Client: The target is a type II toxin-antitoxin system PemK/MazF family toxin from Cetobacterium sp.

Target sequence: MPMLKGEVWLAEFPFEEDPNQSKIRPVVILDNGNLEHLKVLSVKITSKFARDEYDVPLLYWQQAKLRFPSIARTSKFMYLPKSVFKYRLGDLHDDDMKLLETKFMEFIMNSNK

Starting antibody Fv, numbered sequentially along each chain: VH: QVQLVQSGAEVKKPGSSVKVSCKASGGSISNLRISWVRQAPGQGLEWMGWIDAFTGYKNYAQKFQGRVIITADESSNTAYMELNSLKSEDTAVYYCAKDLVYTNGGIPGPSNGALDIWGQGTMVTVSS VL: DIVLTQTPLSLPVSLGDQASISCRSSQSLVDEDDDNYIHWYLQKPGQSPKLLIYKSSNRASGVPDRFSGSGSGTDFTLKISRVEAEDLGVYFCSQETLTLKITFGAGTKLELK

Computed backbone of the complex, before any changes:
Amino acid sequence: MPMLKGEVWLAEFPFEEDPNQSKIRPVVILDNGNLEHLKVLSVKITSKFARDEYDVPLLYWQQAKLRFPSIARTSKFMYLPKSVFKYRLGDLHDDDMKLLETKFMEFIMNSNK
Amino acid sequence: QVQLVQSGAEVKKPGSSVKVSCKASGGSISNLRISWVRQAPGQGLEWMGWIDAFTGYKNYAQKFQGRVIITADESSNTAYMELNSLKSEDTAVYYCAKDLVYTNGGIPGPSNGALDIWGQGTMVTVSS
Amino acid sequence: DIVLTQTPLSLPVSLGDQASISCRSSQSLVDEDDDNYIHWYLQKPGQSPKLLIYKSSNRASGVPDRFSGSGSGTDFTLKISRVEAEDLGVYFCSQETLTLKITFGAGTKLELK
């Protein structure tokens, strides 16, 4: 049951303001790393409109088996335990993944200022 | 507009199974998420589960887990609900219903379980 | 599971009255990106339920403007500004939030005095 970078899953994603609660939603895996982890770095996917420059429109959302036009919100990422991943939908298109990784790195670099 | 037409009333014995159909017209079932909701005589609405026909993902109410099987057949444009090991308490009208497609600025999105089109209902009576 | 509590269970009215029906959830239905909302249905005897209000405050197609919905968090209200005979029946609230499972309130019967 490999969980690889670029895979899109339905997973329990904790609320930021109340982490004792979570909601099942789409996420994309950014990194399962060299860490051999019980946890996987994941980015929230939403069908809401983009709010800022770190929200990446997923041009090929249908190929990733998302039902609605969607964005990846790179500012909303979390290390999630593998146990909260419920159902594999598909894989993000390479072009969407490249832009996502670029915007994620931009967010991380700007947040350190 | 999408319409949902269900199969006819059924009379069943305890311990048997029933399979209710829900045929979509005016749109492809692969674009729909179909819920099954039942209503015992004189009682409220009880959600049983849904299938997202696009992804194949299914979700069932805990009460029905292990007894209900919800499927969709794209070639016949029909969703099905099968309830096994029937008891007299399963006597009810069974509805199928589809999610509303929410639009915001012309862009479709989820309605978070708002059910806008319902089938006519299928009466299932379980008696000896 | 999220429990929806409707009050009152029975609401006797005269035609032309204003009516107000409450739906309270056992947990908060709010998220920063994806609001979890209450939906409202009317069911007349012998008929399938009909969607009236979705996402707390949006009227479904063909629903008169005398119906309005409001609320957030745990407390939600359906109001009818002037009850007409066609409005009589049982009103249900519903939600789908955390685990992608739908629950319904027990219903409120709107009936003539």

Consultant: All structures and binding effects here are computed, and only experiments could confirm them.

Client: What does VH G109M do in the first trial?

Consultant: This CDR-H3 glycine only grazes target F68. With methionine, predicted affinity increases, making this the baseline. The new side chain merely brushes target S47 and F68, but VH V101 now packs against F68 and VL D34 forms a salt bridge with target K23, so the benefit may be indirect.

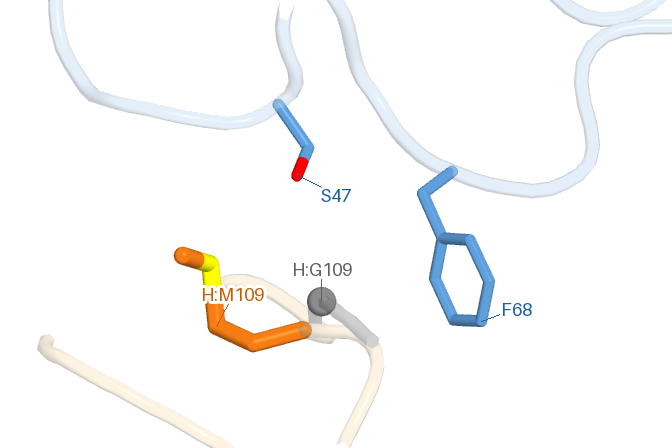
VH G109M beside target S47 and F68, with the old residue gray, the new one orange and target residues blue. Each close-up shows one of several predicted models, with close polar atoms joined by dashes; the text follows the consensus of the predictions, so the two can differ.

Client: How about VH N31D with VL L98P?

Consultant: VH N31 makes a backbone hydrogen bond to target R67. VL L98, in CDR-L3, rests against target F15 and K23 and bonds backbone to backbone with I24. The pair is predicted to bind better, and both are kept. The hydrogen bonds survive, proline retains only the K23 packing, and VL E32 gains a salt bridge to target R51. Proline may stiffen the loop and aspartate may suit the nearby arginine, but their contributions are inseparable.

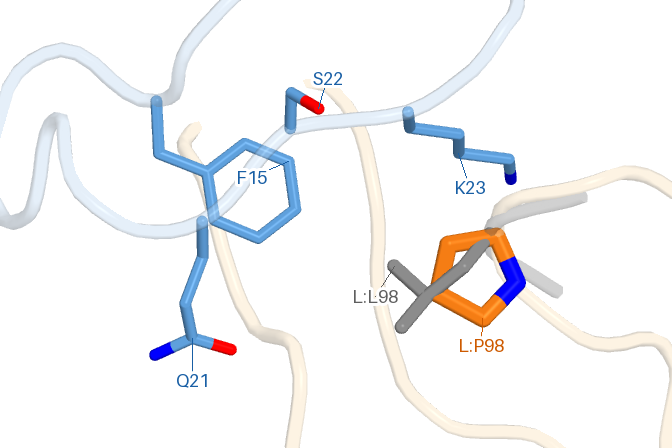
VL L98P with target F15, Q21, S22 and K23.

Client: What about VL L29V and D33Y, both in CDR-L1?

Consultant: VL L29 lies against target F15, while VL D33 forms salt bridges with target K44 and R73 and packs against T46 and K48. This is a poorer predicted binder, so the baseline stands. Valine still reaches F15, and tyrosine hydrogen-bonds to K48 and R51, but both bridges vanish. This basic patch probably prefers a negative charge.

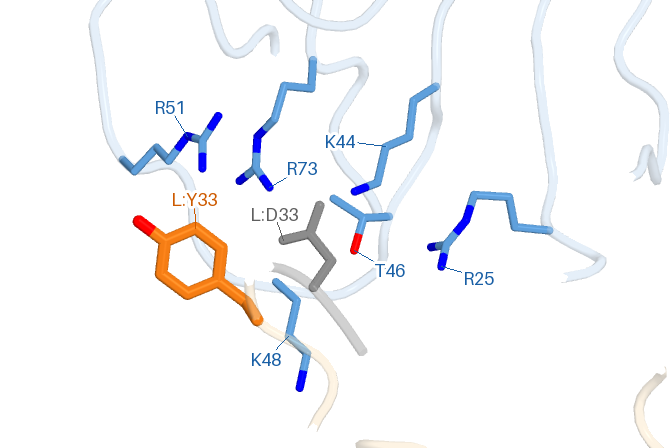
VL D33Y with target R25, K44, T46, K48, R51 and R73.

Client: And VH G106D with VL P98G?

Consultant: VH G106 has no lasting target contact; VL P98 touches target K23 and bonds to I24. The modelled interface deteriorates, and neither is kept. Aspartate finds no partner, while glycine holds the backbone bond but loses K23. A looser CDR-L3 could contribute.

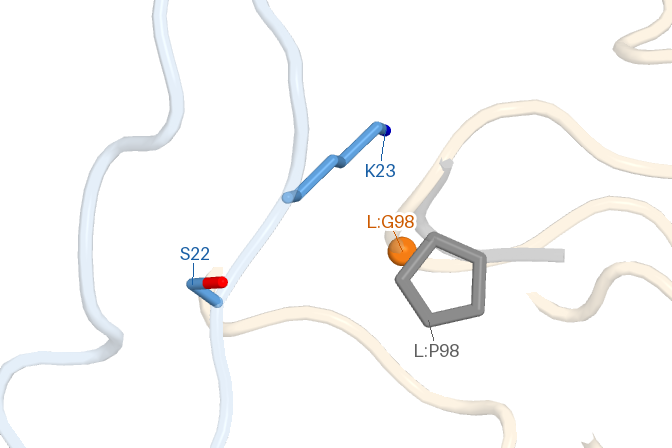
VL P98G with target S22 and K23.

Client: Suppose VL P98G comes with VH M109F instead?

Consultant: VH M109 skims target S47 and F68, and VL P98 has the contacts just described. Predicted affinity decreases, leaving the baseline in place. Phenylalanine packs against target S47 and F49, but glycine again gives up K23. That makes glycine the common suspect, though it is never tried alone.

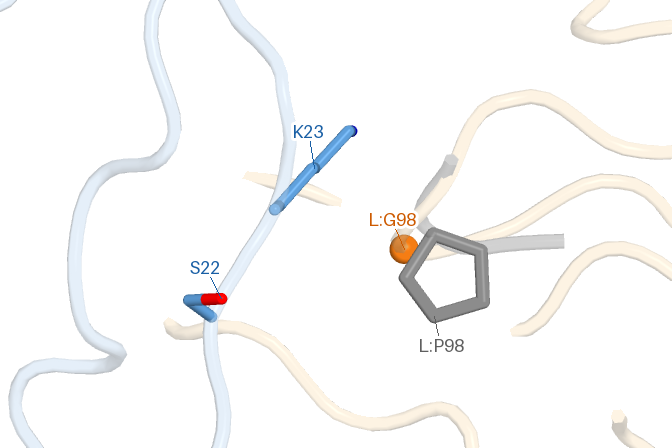
VL P98G, paired here with VH M109F, beside target S22 and K23.

Client: What happens with VH G56I and VL D31W?

Consultant: VH G56, in CDR-H2, lightly touches target Y87; VL D31 packs against target F15 and pairs with K44. The variant is predicted to bind far worse and is dropped. Tryptophan contacts F15 and Q21 but cannot form the salt bridge. Isoleucine makes no stable contact, and neighboring VH Y57 leaves Y87. Lost charge and a disturbed CDR-H2 could both matter.

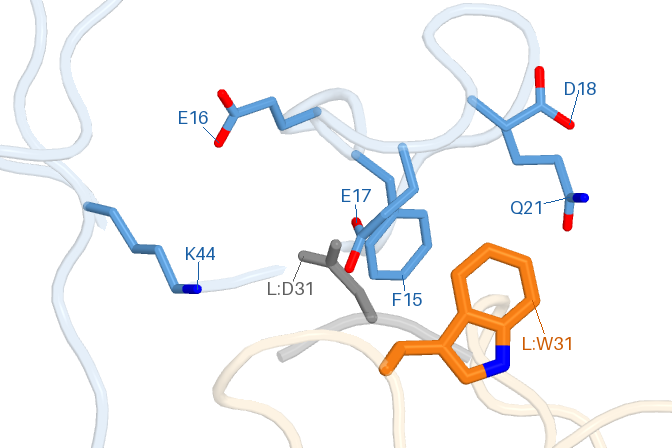
VL D31W with target F15, E16, E17, D18, Q21 and K44.

Client: And VH D52Y with VL D31A?

Consultant: These aspartates form salt bridges with target R67 and K44, respectively. Replacing them is predicted to be very harmful, so both stay. No reliable binding arrangement emerges, which leaves the new contacts unknown. Removing two charge anchors at once is a plausible cause.

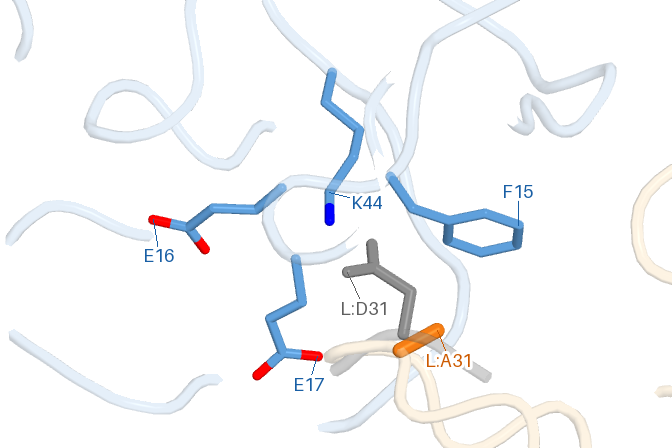
VL D31A with target F15, E16, E17 and K44.

Client: What does VL E32D do alone?

Consultant: The glutamate pairs with target K44, R51, R73 and K76, and sits near the like-charged E16. Shortening it is predicted to be harmless but no real help, so glutamate stays. Aspartate keeps only the K44 and K76 bridges, while VL D31 gains a hydrogen bond to E16's backbone. Charge may matter more here than reach.

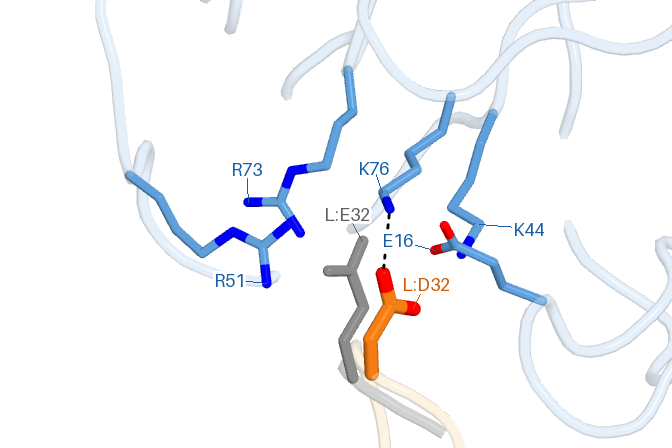
VL E32D with target E16, K44, R51, R73 and K76.

Client: How do VH M109S and S111I fare?

Consultant: VH M109 brushes target S47 and F68, and VH S111 makes no consistent contact. Predicted affinity decreases sharply, and the baseline holds. Serine just reaches S47, and isoleucine finds no steady partner. The contacts do not explain so large a drop; CDR-H3 may change shape.

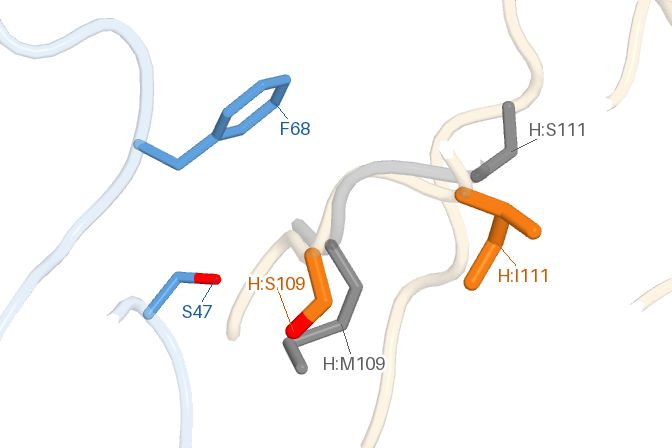
VH M109S and S111I with target S47 and F68.

Client: What about VH L32E with VL L100I?

Consultant: VH L32 has a backbone hydrogen bond to target R67, and VL L100 leans on target I24. Predicted binding is about the same, so neither is adopted. Glutamate only grazes R67, forming no salt bridge. Isoleucine preserves the I24 packing, suggesting either hydrophobic shape fits.

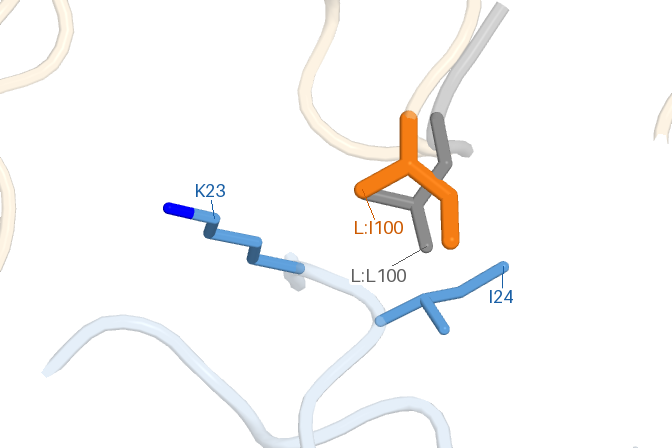
VL L100I with target K23 and I24.

Client: And VH L32V with VH I107V?

Consultant: VH L32 has that bond to target R67, while VH I107 packs against target F49 and P69. The modelled interface is essentially no better or worse, and the baseline remains. VH V32 loses the bond, which seems dispensable, and VH V107 keeps both partners despite being smaller.

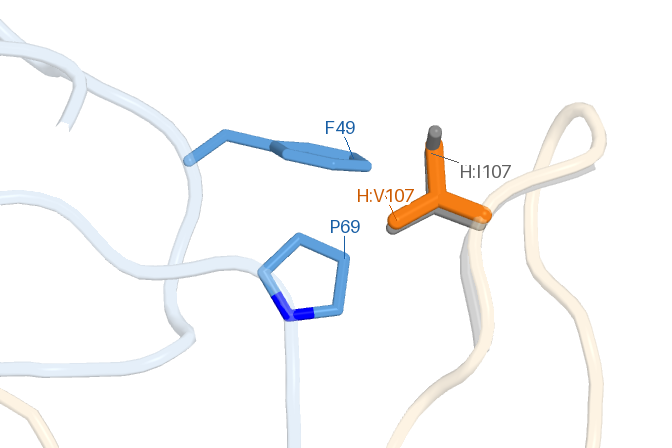
VH I107V with target F49 and P69.

Client: What comes of VH A53I and VL T99L?

Consultant: VH A53 scarcely meets target R67, and VL T99 rests on target I24. This is a better predicted binder and becomes the baseline. Isoleucine has no steady contact, though adjacent VH F54 gains packing against target L66. Leucine covers target E12 as well as I24, and VL P98 reaches target F15. Broader nonpolar packing probably helps, but neither substitution is isolated.

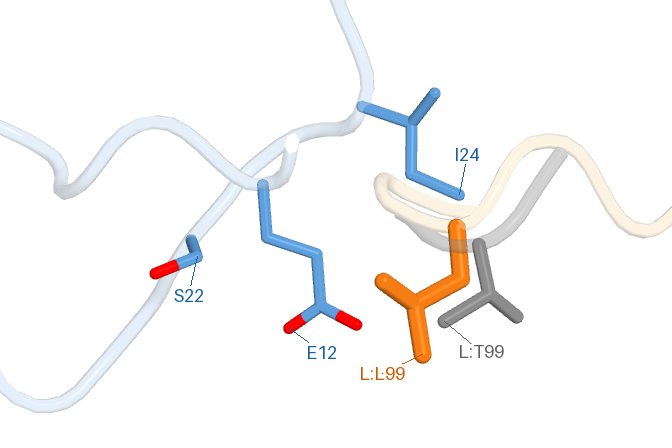
VL T99L with target E12, S22 and I24.

Client: What if VH I107V is paired with VL L29W?

Consultant: VH I107 contacts target F49 and P69, and VL L29 contacts target F15. The modelled interface improves, so both are carried forward. Each retains its partners, while VL S28 gains a backbone hydrogen bond to target Q21 and VL D33 packs against target T46 and K48. Tryptophan may seat CDR-L1 better. It is the likelier contributor, given valine's earlier neutral pairing, but that is an inference.

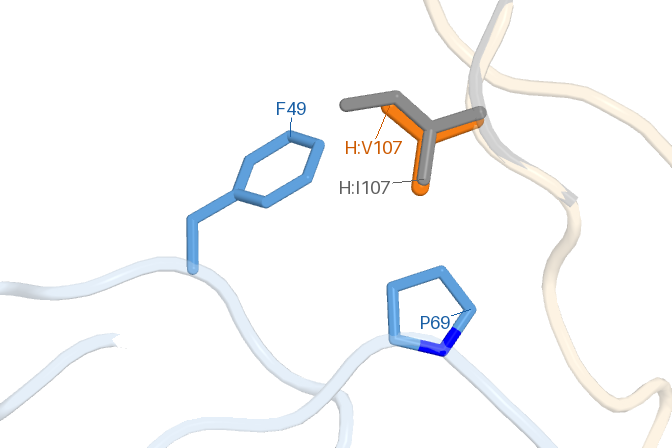
VH I107V, paired here with VL L29W, beside target F49 and P69.

Client: How about VH T55V and M109I?

Consultant: VH T55 makes a backbone hydrogen bond to target Y87 and packs against L89; VH M109 skims target S47, F49 and F68. Together they are predicted to be harmful and are set aside. Valine keeps threonine's contacts and adds Y87 packing, while isoleucine grazes only F68. VH F54 loses target L66 and VH V107 loses F49, so branching at VH 109 or the missing hydroxyl may unsettle the loops.

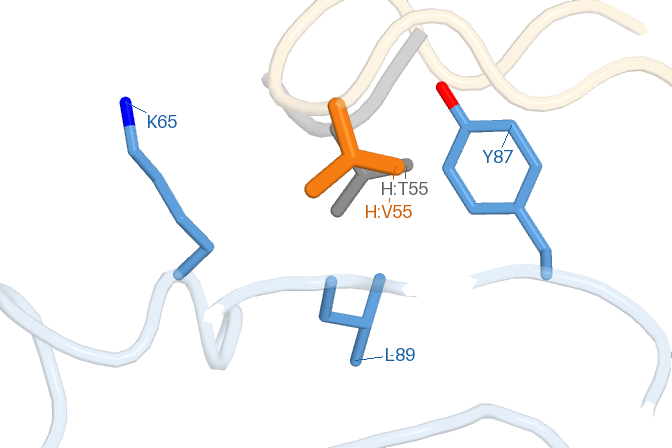
VH T55V with target K65, Y87 and L89.

Client: And VH Y57W with VL D33E?

Consultant: VH Y57 packs against target L10 and Y87. VL D33 bridges to target K44, R51 and R73 and touches T46 and K48. The variant is predicted to bind worse, so the baseline stays. Tryptophan adds target I24, and glutamate trades R51 for R25 and hydrogen-bonds to T46 and K48. However, VL S28, D31 and D34 lose their links to target Q21, K44 and F15, respectively. The larger residues may displace their neighbors.

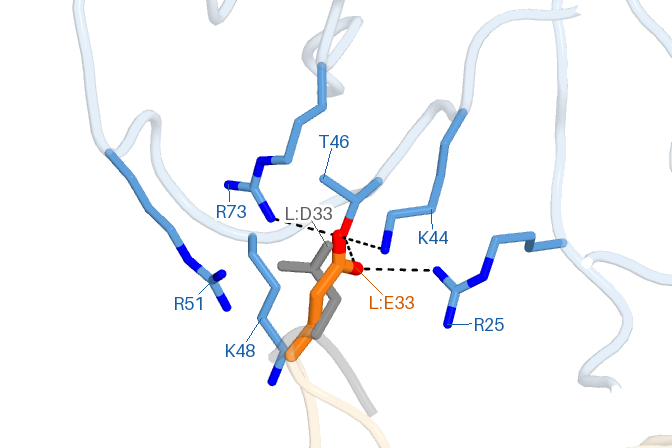
VL D33E with target R25, K44, T46, K48, R51 and R73.

Client: Which design is best overall?

Consultant: The one carrying VH N31D, A53I, I107V and G109M with VL L29W, L98P and T99L. It is predicted to bind far better than the start, with a confidently modelled interface.

Its sequence: VH: QVQLVQSGAEVKKPGSSVKVSCKASGGSISDLRISWVRQAPGQGLEWMGWIDIFTGYKNYAQKFQGRVIITADESSNTAYMELNSLKSEDTAVYYCAKDLVYTNGGVPMPSNGALDIWGQGTMVTVSS VL: DIVLTQTPLSLPVSLGDQASISCRSSQSWVDEDDDNYIHWYLQKPGQSPKLLIYKSSNRASGVPDRFSGSGSGTDFTLKISRVEAEDLGVYFCSQETPLLKITFGAGTKLELK

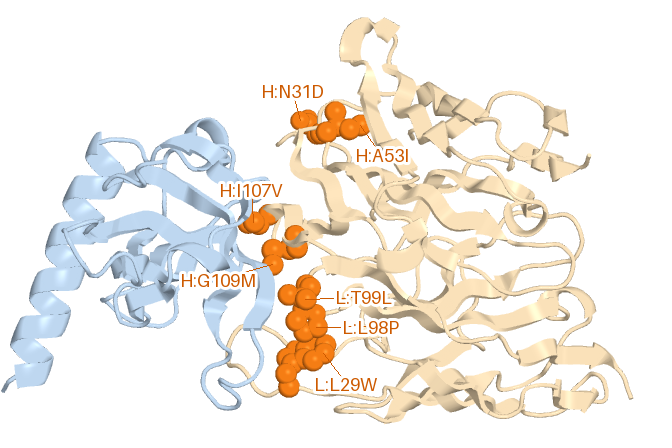
The whole final complex, target pale blue and binder pale orange, with side chains that differ from the start as orange spheres.

Client: So what does this target want from a binder?

Consultant: The predictions favor acidic residues at VL 31 to 35, facing target K23, R25, K44, K48, R51 and R73, and aspartate at VH 52 against target R67.

They also favor nonpolar packing: VL W29 on target F15, VL P98 on target F15 and K23 beside its backbone bond to I24, and VL L99 and L100 on I24. VH F54, T55 and Y57 cover target K65 to R67, L10, Y87 and L89. CDR-H3 covers target F49, F68 and P69, with valine or isoleucine at VH 107 and methionine preferred at VH 109.

The evidence, mostly from paired substitutions, argues against removing the charge at VL 31, VL 33 or VH 52, placing glycine at VL 98, or adding bulk at VH 56 and 57. Extra contacts at one position can come with losses among its neighbors.